The target is a peptidase S24/S26A/S26B/S26C domain-containing protein from Chloroflexota.

Target sequence: MKRQPLEIFSDPEETLDVGHEMEHDNTYALIVEGRSMIEDHICDGDYVVIKPQDTCNNGDIVVAVRLQEGMSGSATLKRFFQEKDHDRVRLQPANSELEPIIIPKSEWDEEWKVQGKVVAIFRQCHAA

Starting binder sequence: MELIKLEEFTFSKILEIVKNSKDKFYLFDVDGGKPYLLSFDNKENKVRFIRGKSVEELFEIAKQ

The two are predicted to dock like this:
Amino acid sequence: MKRQPLEIFSDPEETLDVGHEMEHDNTYALIVEGRSMIEDHICDGDYVVIKPQDTCNNGDIVVAVRLQEGMSGSATLKRFFQEKDHDRVRLQPANSELEPIIIPKSEWDEEWKVQGKVVAIFRQCHAA
Amino acid sequence: MELIKLEEFTFSKILEIVKNSKDKFYLFDVDGGKPYLLSFDNKENKVRFIRGKSVEELFEIAKQ
Repeated sequence: MKRQPLEIFSDPEETLDVGHEMEHDNTYALIVEGRSMIEDHICDGDYVVIKPQDTCNNGDIVVAVRLQEGMSGSATLKRFFQEKDHDRVRLQPANSELEPIIIPKSEWDEEWKVQGKVVAIFRQCHAA
Repeated sequence: MELIKLEEFTFSKILEIVKNSKDKFYLFDVDGGKPYLLSFDNKENKVRFIRGKSVEELFEIAKQ
């Protein structure tokens, strides 16, 4: 590997596999702003591909919103953990310099919503 | 965080973006998928895929 140029694959089956994973029905993209998920390799300016759904599993990277009486709902990108031993949800940034959002289960059920989960990241690597 | 609404994010759209740019693109599937480096080759008029074991490996490959 180190002594040779990279192999270039133009195999149609490899192309189909990537296309299959990225052509999920009913997906959309968000542009990442900030560094809260940098340790999961999601960087400022990346596109995250979202599958809309209102449920998730522990460890999923989700788009979560706090439901407000106003129209200014805000979304956050975090790893989701339901911690039954403490009767709470933890929205964990992938950045050790940032604190998680700790939400009592009753507040989660009434004031929060999962809008979808991240299934892919698409990043442009600008030439120097 | 900003939402990009009304546009389906399909593989055909990805290929069009890659084909119209001189930049290289990374594509990662966070549900345990396989990372790829995508680039358009003007001489061969095709999009190339390089499978990697990790994002870090692909980043090193892209520097070459």

All structures and binding effects here are computed predictions, and none has been checked by experiment.

What does Met1Ser/Leu6Tyr do to the starting binder? Both positions lie in its opening loop, where Met1 grazes target Glu33 and Thr76 and Leu6 has no steady partner.

Result: The mutant is a better predicted binder and becomes the best design so far. Ser1 still only grazes the target, but Tyr6 rests against target Tyr28 and Leu30, and binder Glu2 gains a backbone hydrogen bond to target Glu33. The larger ring may help anchor the loop, though neither replacement is tested alone.

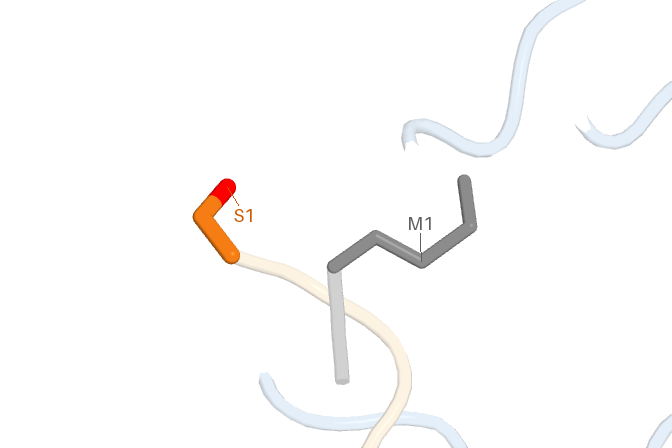
Met1Ser, with the old side chain gray and the new orange; target residues, blue in the close-ups, are too distant to appear here. In every panel, a dashed line is a polar contact in that particular model; some don't hold up in repeat predictions, and the text doesn't count them.

How does Lys5Glu/Phe28His compare? Loop residue Lys5 touches target Ile31, while Phe28, in the binder's first strand, meets target Ile121 through both its side chain and a backbone hydrogen bond.

Result: Predicted binding is essentially unchanged, and the mutant is set aside. Glu5 only brushes the target, and His28 keeps the hydrogen bond but loses the packing. The backbone may matter more than the side chain at 28.

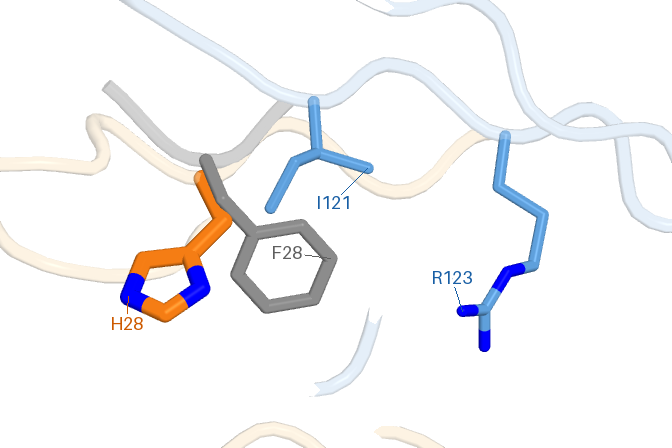
Phe28His beside target Ile121 and Arg123.

What follows from Tyr6Ala/Val30Phe/Val47Pro? Tyr6 lies against target Tyr28 and Leu30. Val30, just past the first strand, touches target Val118 and Val119, and third-strand Val47 touches target Leu6 and bonds to the backbone of Glu7.

Result: The replacements are predicted to impair binding severely. Phe30 reaches further, to target Ala120 and Ile121, but Ala6 hardly makes contact and Pro47 has no steady partner. Proline lacks the amide hydrogen used in strand pairing, which may account for part of the loss.

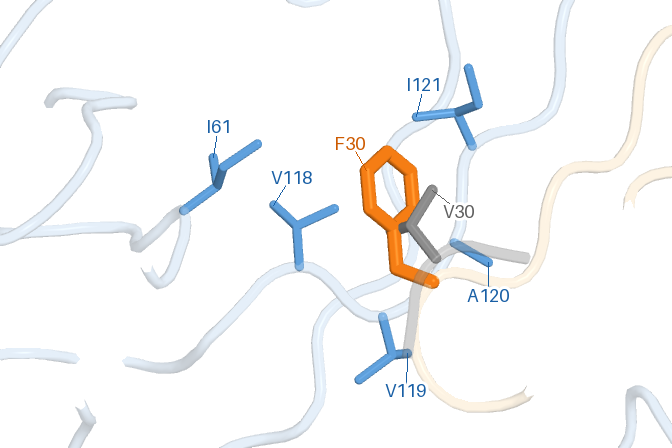
Val30Phe with target Ile61 and Val118 through Ile121.

How does Lys24Ile/Val30Phe/Asp31Val fare? First-strand Lys24 bonds to the backbone of target Cys125. In the following loop, Val30 and Asp31 both pack against and bond to target Val119, and Asp31 forms a salt bridge with Lys117.

Result: This is a poorer predicted binder. Ile24 keeps its bond and Phe30 again broadens its contacts, while Val31 touches target His24 and Val119 but loses the salt bridge and backbone bond. Both Phe30 mutants lose ground, hinting that the ring fits badly.

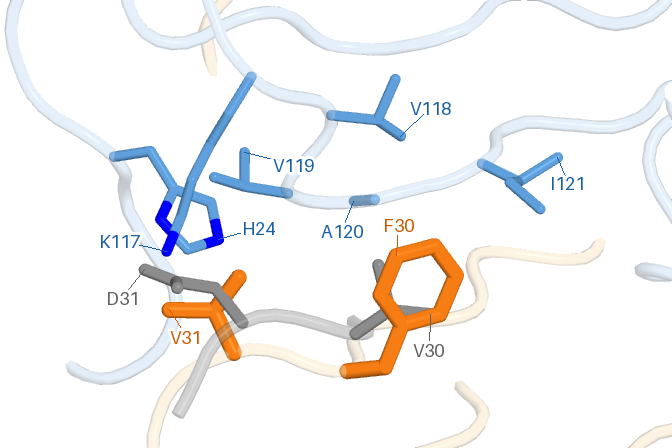
Val30Phe/Asp31Val near target His24 and Lys117 through Ile121.

What about Ile14Leu/Asp23Ile/Val30Met? Ile14, in the first helix, touches target Met22 and Phe122. Loop residue Asp23 hydrogen-bonds to target Gln124, His126 and Ala127, and Val30 sits against target Val118 and Val119.

Result: The combination is predicted to impair binding. The binder shifts, Leu14 retains only Phe122, and Met30 extends to target Ala120 and Ile121. Ile23 merely leans on Gln124, so the loss of aspartate's hydrogen bonds is a plausible cost.

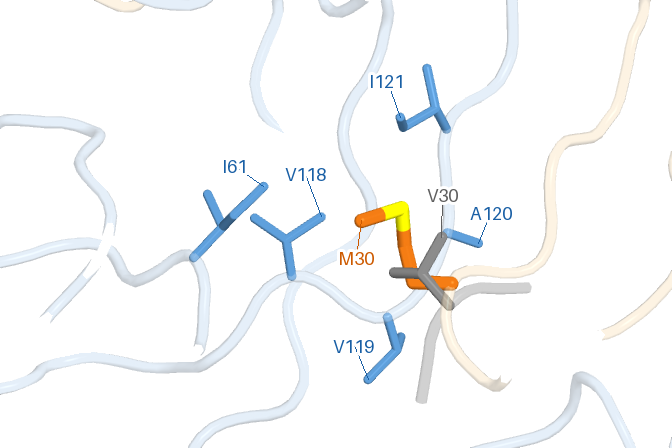
Val30Met with target Ile61 and Val118 through Ile121.

What is the effect of Asp23Glu/Asp29Phe/Phe49Leu? Asp23 bonds to the target's tail, first-strand Asp29 hydrogen-bonds to target His24, and third-strand Phe49 rests on target Ser10 and Leu16.

Result: A far poorer predicted binder emerges, with no reliable placement on the target. Glutamate's extra length, the loss of a polar group at 29 or the missing ring at 49 could each contribute.

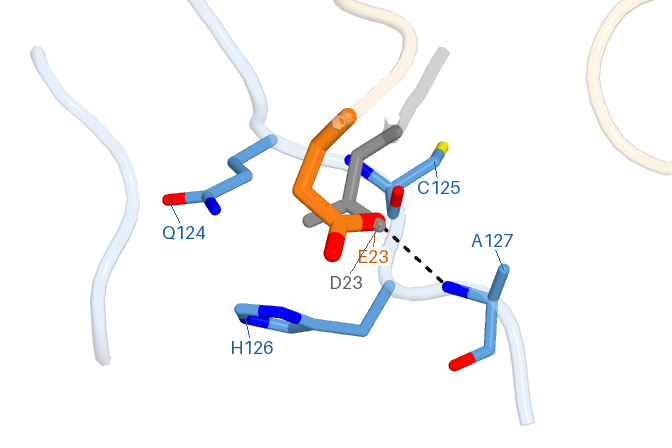
Asp23Glu with target Gln124 through Ala127.

Does Arg48Phe/Arg51Pro change anything? In the third strand, Arg48 lies against target Phe9 and Arg51 forms a salt bridge with target Glu14.

Result: The pair is predicted to impair binding greatly. The binder moves, leaving Phe48 against target Pro5 and Pro51 just grazing Gln4. Removing the salt bridge and putting proline in a strand are likely liabilities.

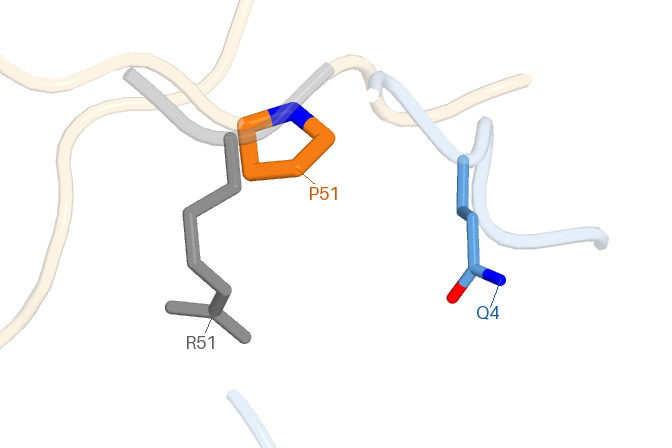
Arg51Pro near target Gln4, with the earlier binder overlaid on the new pose.

Where does Lys5Glu/Phe59Glu lead? Lys5 touches target Ile31, and Phe59, in the second helix, packs against target His41 and Ile121.

Result: The mutant is neither a better nor a poorer predicted binder and is not kept. Glu5 still touches Ile31, while Glu59 forms a salt bridge with target Arg123. The charge pair may offset the lost aromatic packing.

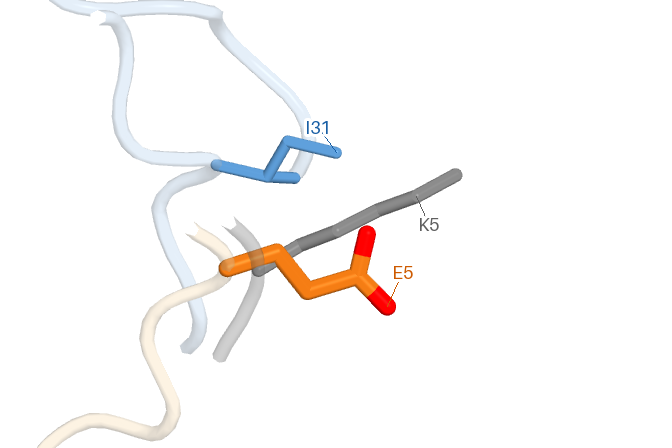
Lys5Glu beside target Ile31.

How does the binder respond to Ser1Asn/Phe25Val/Leu38Ile? Terminal Ser1 skims target Glu33 and Ala75, first-strand Phe25 lies on target Phe122 and Gln124, and second-strand Leu38 touches target Met22.

Result: It becomes a much poorer predicted binder, and its position on the target is uncertain. Valine probably cannot cover Phe122 as the ring does, although the other replacements may share the blame.

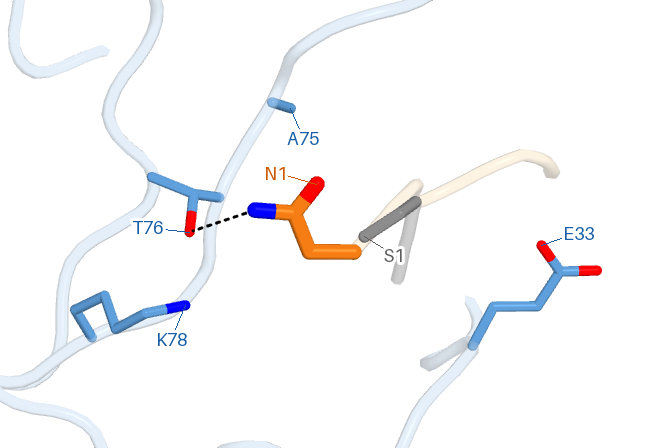
Ser1Asn near target Glu33, Ala75, Thr76 and Lys78.

What happens with Tyr6Phe/Tyr36Pro? Tyr6 contacts target Tyr28 and Leu30, while second-strand Tyr36 packs on target Glu21 and hydrogen-bonds to its backbone.

Result: These replacements are predicted to impair binding sharply, and no dependable complex is modeled. Phe6 sheds only a hydroxyl, so Pro36, which removes a ring and may distort its strand, is the likelier cause.

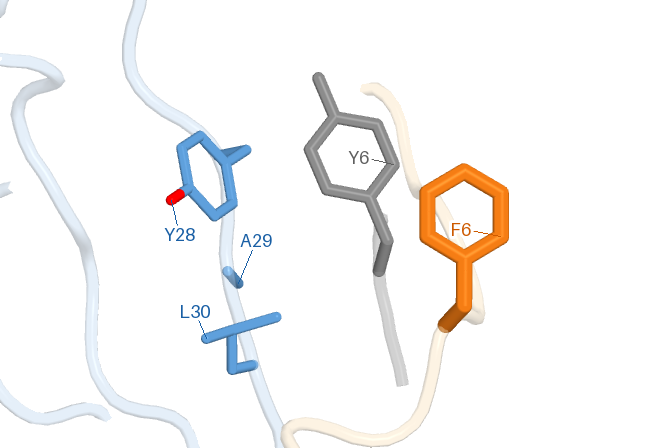
Tyr6Phe overlaid on the earlier pose, with target Tyr28, Ala29 and Leu30.

How does Val18Arg/Arg48Trp/Phe49Asn turn out? First-helix Val18 touches target Phe122. In the third strand, Arg48 meets target Phe9, and Phe49 meets target Ser10 and Leu16.

Result: The mutant is a far poorer predicted binder, without a trustworthy pose. A charge beside Phe122 and a small polar group in place of Phe49 both seem ill suited to hydrophobic partners.

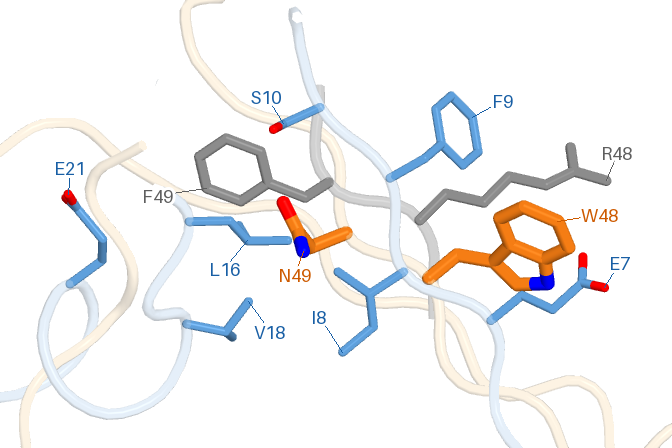
Arg48Trp/Phe49Asn overlaid on the earlier pose, near target Glu7 through Ser10, Leu16, Val18 and Glu21.

What comes of Leu27Gln/Tyr36Arg? First-strand Leu27 packs against target Met22 and Phe122, and Tyr36 bonds to and rests on target Glu21.

Result: The pair is predicted to impair binding. Gln27 keeps only Phe122, and Arg36 brushes Met22 without pairing with Glu21. Binder Ile14 and Ile17 also lose contacts with Met22 and Phe122 respectively, suggesting that polar groups unsettle this oily patch.

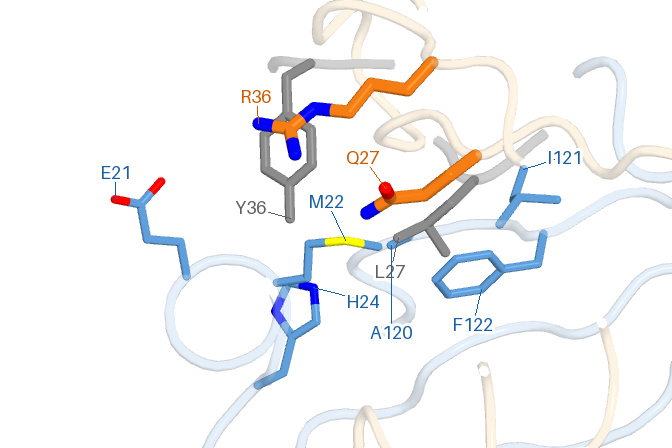
Leu27Gln/Tyr36Arg near target Glu21, Met22, His24 and Ala120 through Phe122.

What does the third strand make of Val47Thr/Phe49His? Val47 contacts target Leu6 and Glu7, and Phe49 contacts target Ser10 and Leu16.

Result: A poorer predicted binder results. The pose shifts, with Thr47 hydrogen-bonding to target Ser10 and touching Thr15, and His49 bonding to Glu14. These polar links apparently fail to replace the original packing and strand pairing.

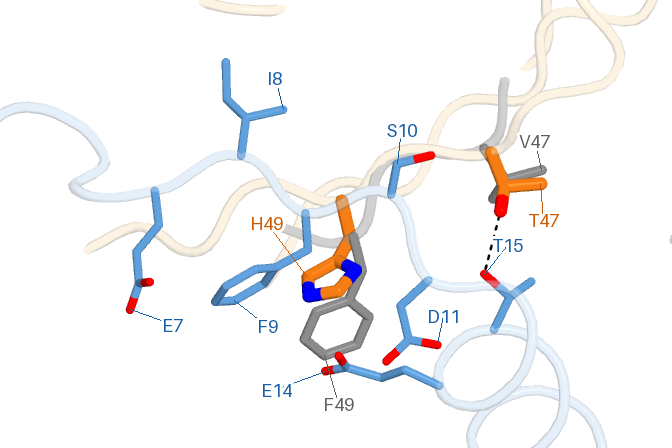
Val47Thr/Phe49His with target Glu7 through Asp11, Glu14 and Thr15.

How does Leu3Ile/Val18Phe/Glu56Lys perform? Loop residue Leu3 nestles among target Leu30, Val32, Val63 and Leu77. Val18 touches target Phe122, and second-helix Glu56 skims target His41.

Result: The set is predicted to impair binding heavily, leaving the binder's placement unresolved. Both larger residues tried at 18 occur in such mutants, so space there may be tight, but neither is tested alone.

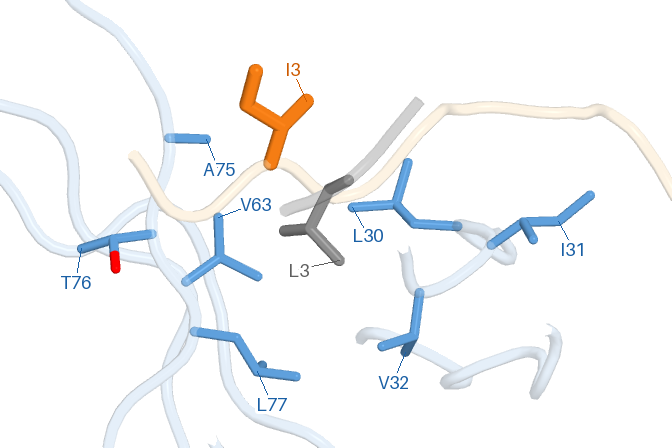
Leu3Ile overlaid on the earlier pose, near target Leu30, Val32, Val63 and Leu77.

What is the outcome of Phe11Trp/Asp23Leu? First-helix Phe11 covers target Val18 and Met22, while Asp23 hydrogen-bonds to target Gln124, His126 and Ala127.

Result: This mutant is a much poorer predicted binder. Trp11 retains only Met22, and Leu23 touches Gln124 without any hydrogen bond. The bigger ring may fit poorly, and a hydrocarbon side chain cannot reproduce aspartate's bonds.

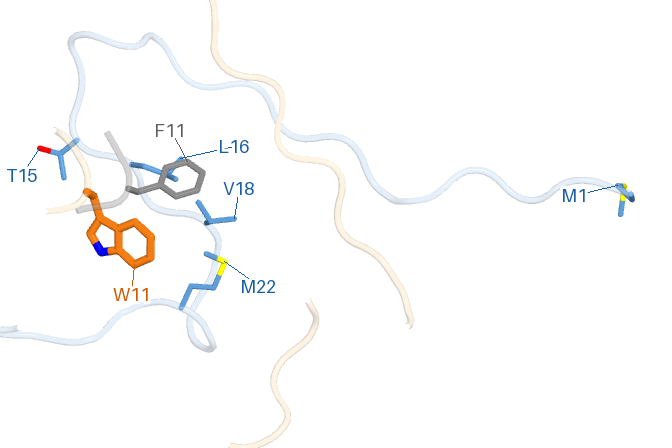
Phe11Trp near target Met1, Thr15, Leu16, Val18 and Met22.

What does Val30Leu/Asp31Ile bring? Both loop residues pack against and bond to target Val119. Val30 also touches target Val118, and Asp31 pairs with target Lys117.

Result: The replacements are predicted to improve binding, making this the best design so far. Leu30 keeps its contacts and adds target Ile121, while Ile31 packs on Val119 without the salt bridge or backbone bond. Phe30 and Met30 reach Ile121 too, so leucine's shape may matter more than reach, though the gain belongs to the pair.

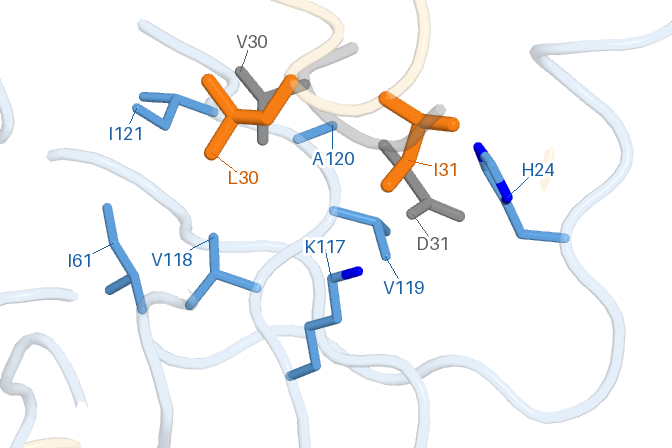
Val30Leu/Asp31Ile near target His24, Ile61 and Lys117 through Ile121.

How does Leu3Asn/Leu27Met compare with that design? Here loop residue Leu3 touches target Leu30, and first-strand Leu27 touches target Phe122.

Result: Predicted binding stays about level, so the mutant is not carried forward. The pose shifts and Asn3 has no lasting contact, but Met27 spans target Met22 and Phe122. Unlike glutamine, methionine keeps position 27 hydrophobic, which may explain why it is tolerated.

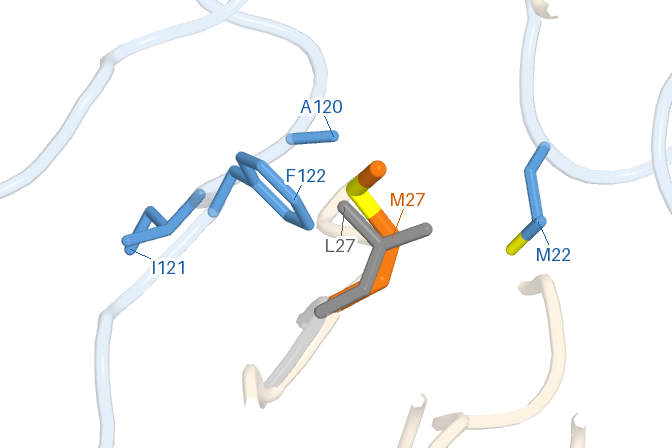
Leu27Met with target Met22 and Ala120 through Phe122.

What happens with Glu8Asn/Phe11Leu/Phe28Lys? Loop residue Glu8 has no steady partner, helical Phe11 touches target Met22, and Phe28 packs on and bonds to target Ile121.

Result: The mutant is a better predicted binder and is kept. Asn8 gains a backbone hydrogen bond to target Thr27, Leu11 still touches Met22, and Lys28 preserves both interactions with Ile121, probably packing through its hydrocarbon stem. The new bond may help, but no replacement can be credited alone.

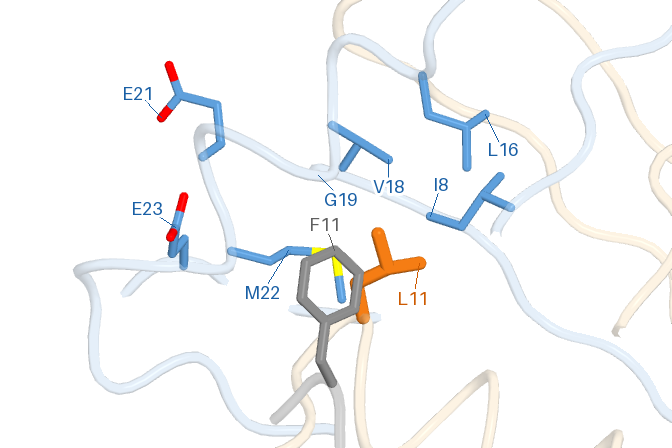
Phe11Leu near target Ile8, Leu16, Val18, Gly19 and Glu21 through Glu23.

The overall best design carries Met1Ser/Leu6Tyr/Glu8Asn/Phe11Leu/Phe28Lys/Val30Leu/Asp31Ile. It is a far better predicted binder than the starting design, and its interface is modeled with confidence.

Final binder sequence: SELIKYENFTLSKILEIVKNSKDKFYLKDLIGGKPYLLSFDNKENKVRFIRGKSVEELFEIAKQ

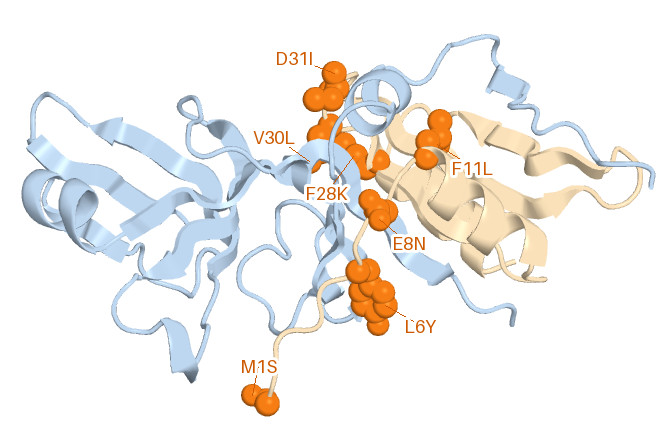
The final complex, with the target pale blue, the binder pale orange and side chains that differ from the start as orange spheres.

The predictions favor a binder that pairs backbones with this target. Binder residues 24, 26, 28 and 30 bond to target Cys125, Arg123, Ile121 and Val119. Binder Tyr6, Asn8 and Phe9 bond along target Thr27 to Ala29, and binder Phe49 bonds to target Phe9.

The favored side chains are largely hydrophobic: binder Phe9, Ile14, Ile17, Val18, Phe25 and Leu27 around target Phe122, Leu11 on target Met22, and Leu30 and Ile31 at target Val119. Tyrosine suits positions 6 and 36, phenylalanine suits 49, and Asp23 supplies hydrogen bonds to target Gln124 and His126. Positions 5, 28 and 59 appear to tolerate charge.

The models argue against proline in the strands, larger residues at 18, tryptophan at 11, phenylalanine or methionine at 30, polar groups at 27 or 49, and replacing Asp23. Each of these warnings is an inference from mutants with more than one replacement.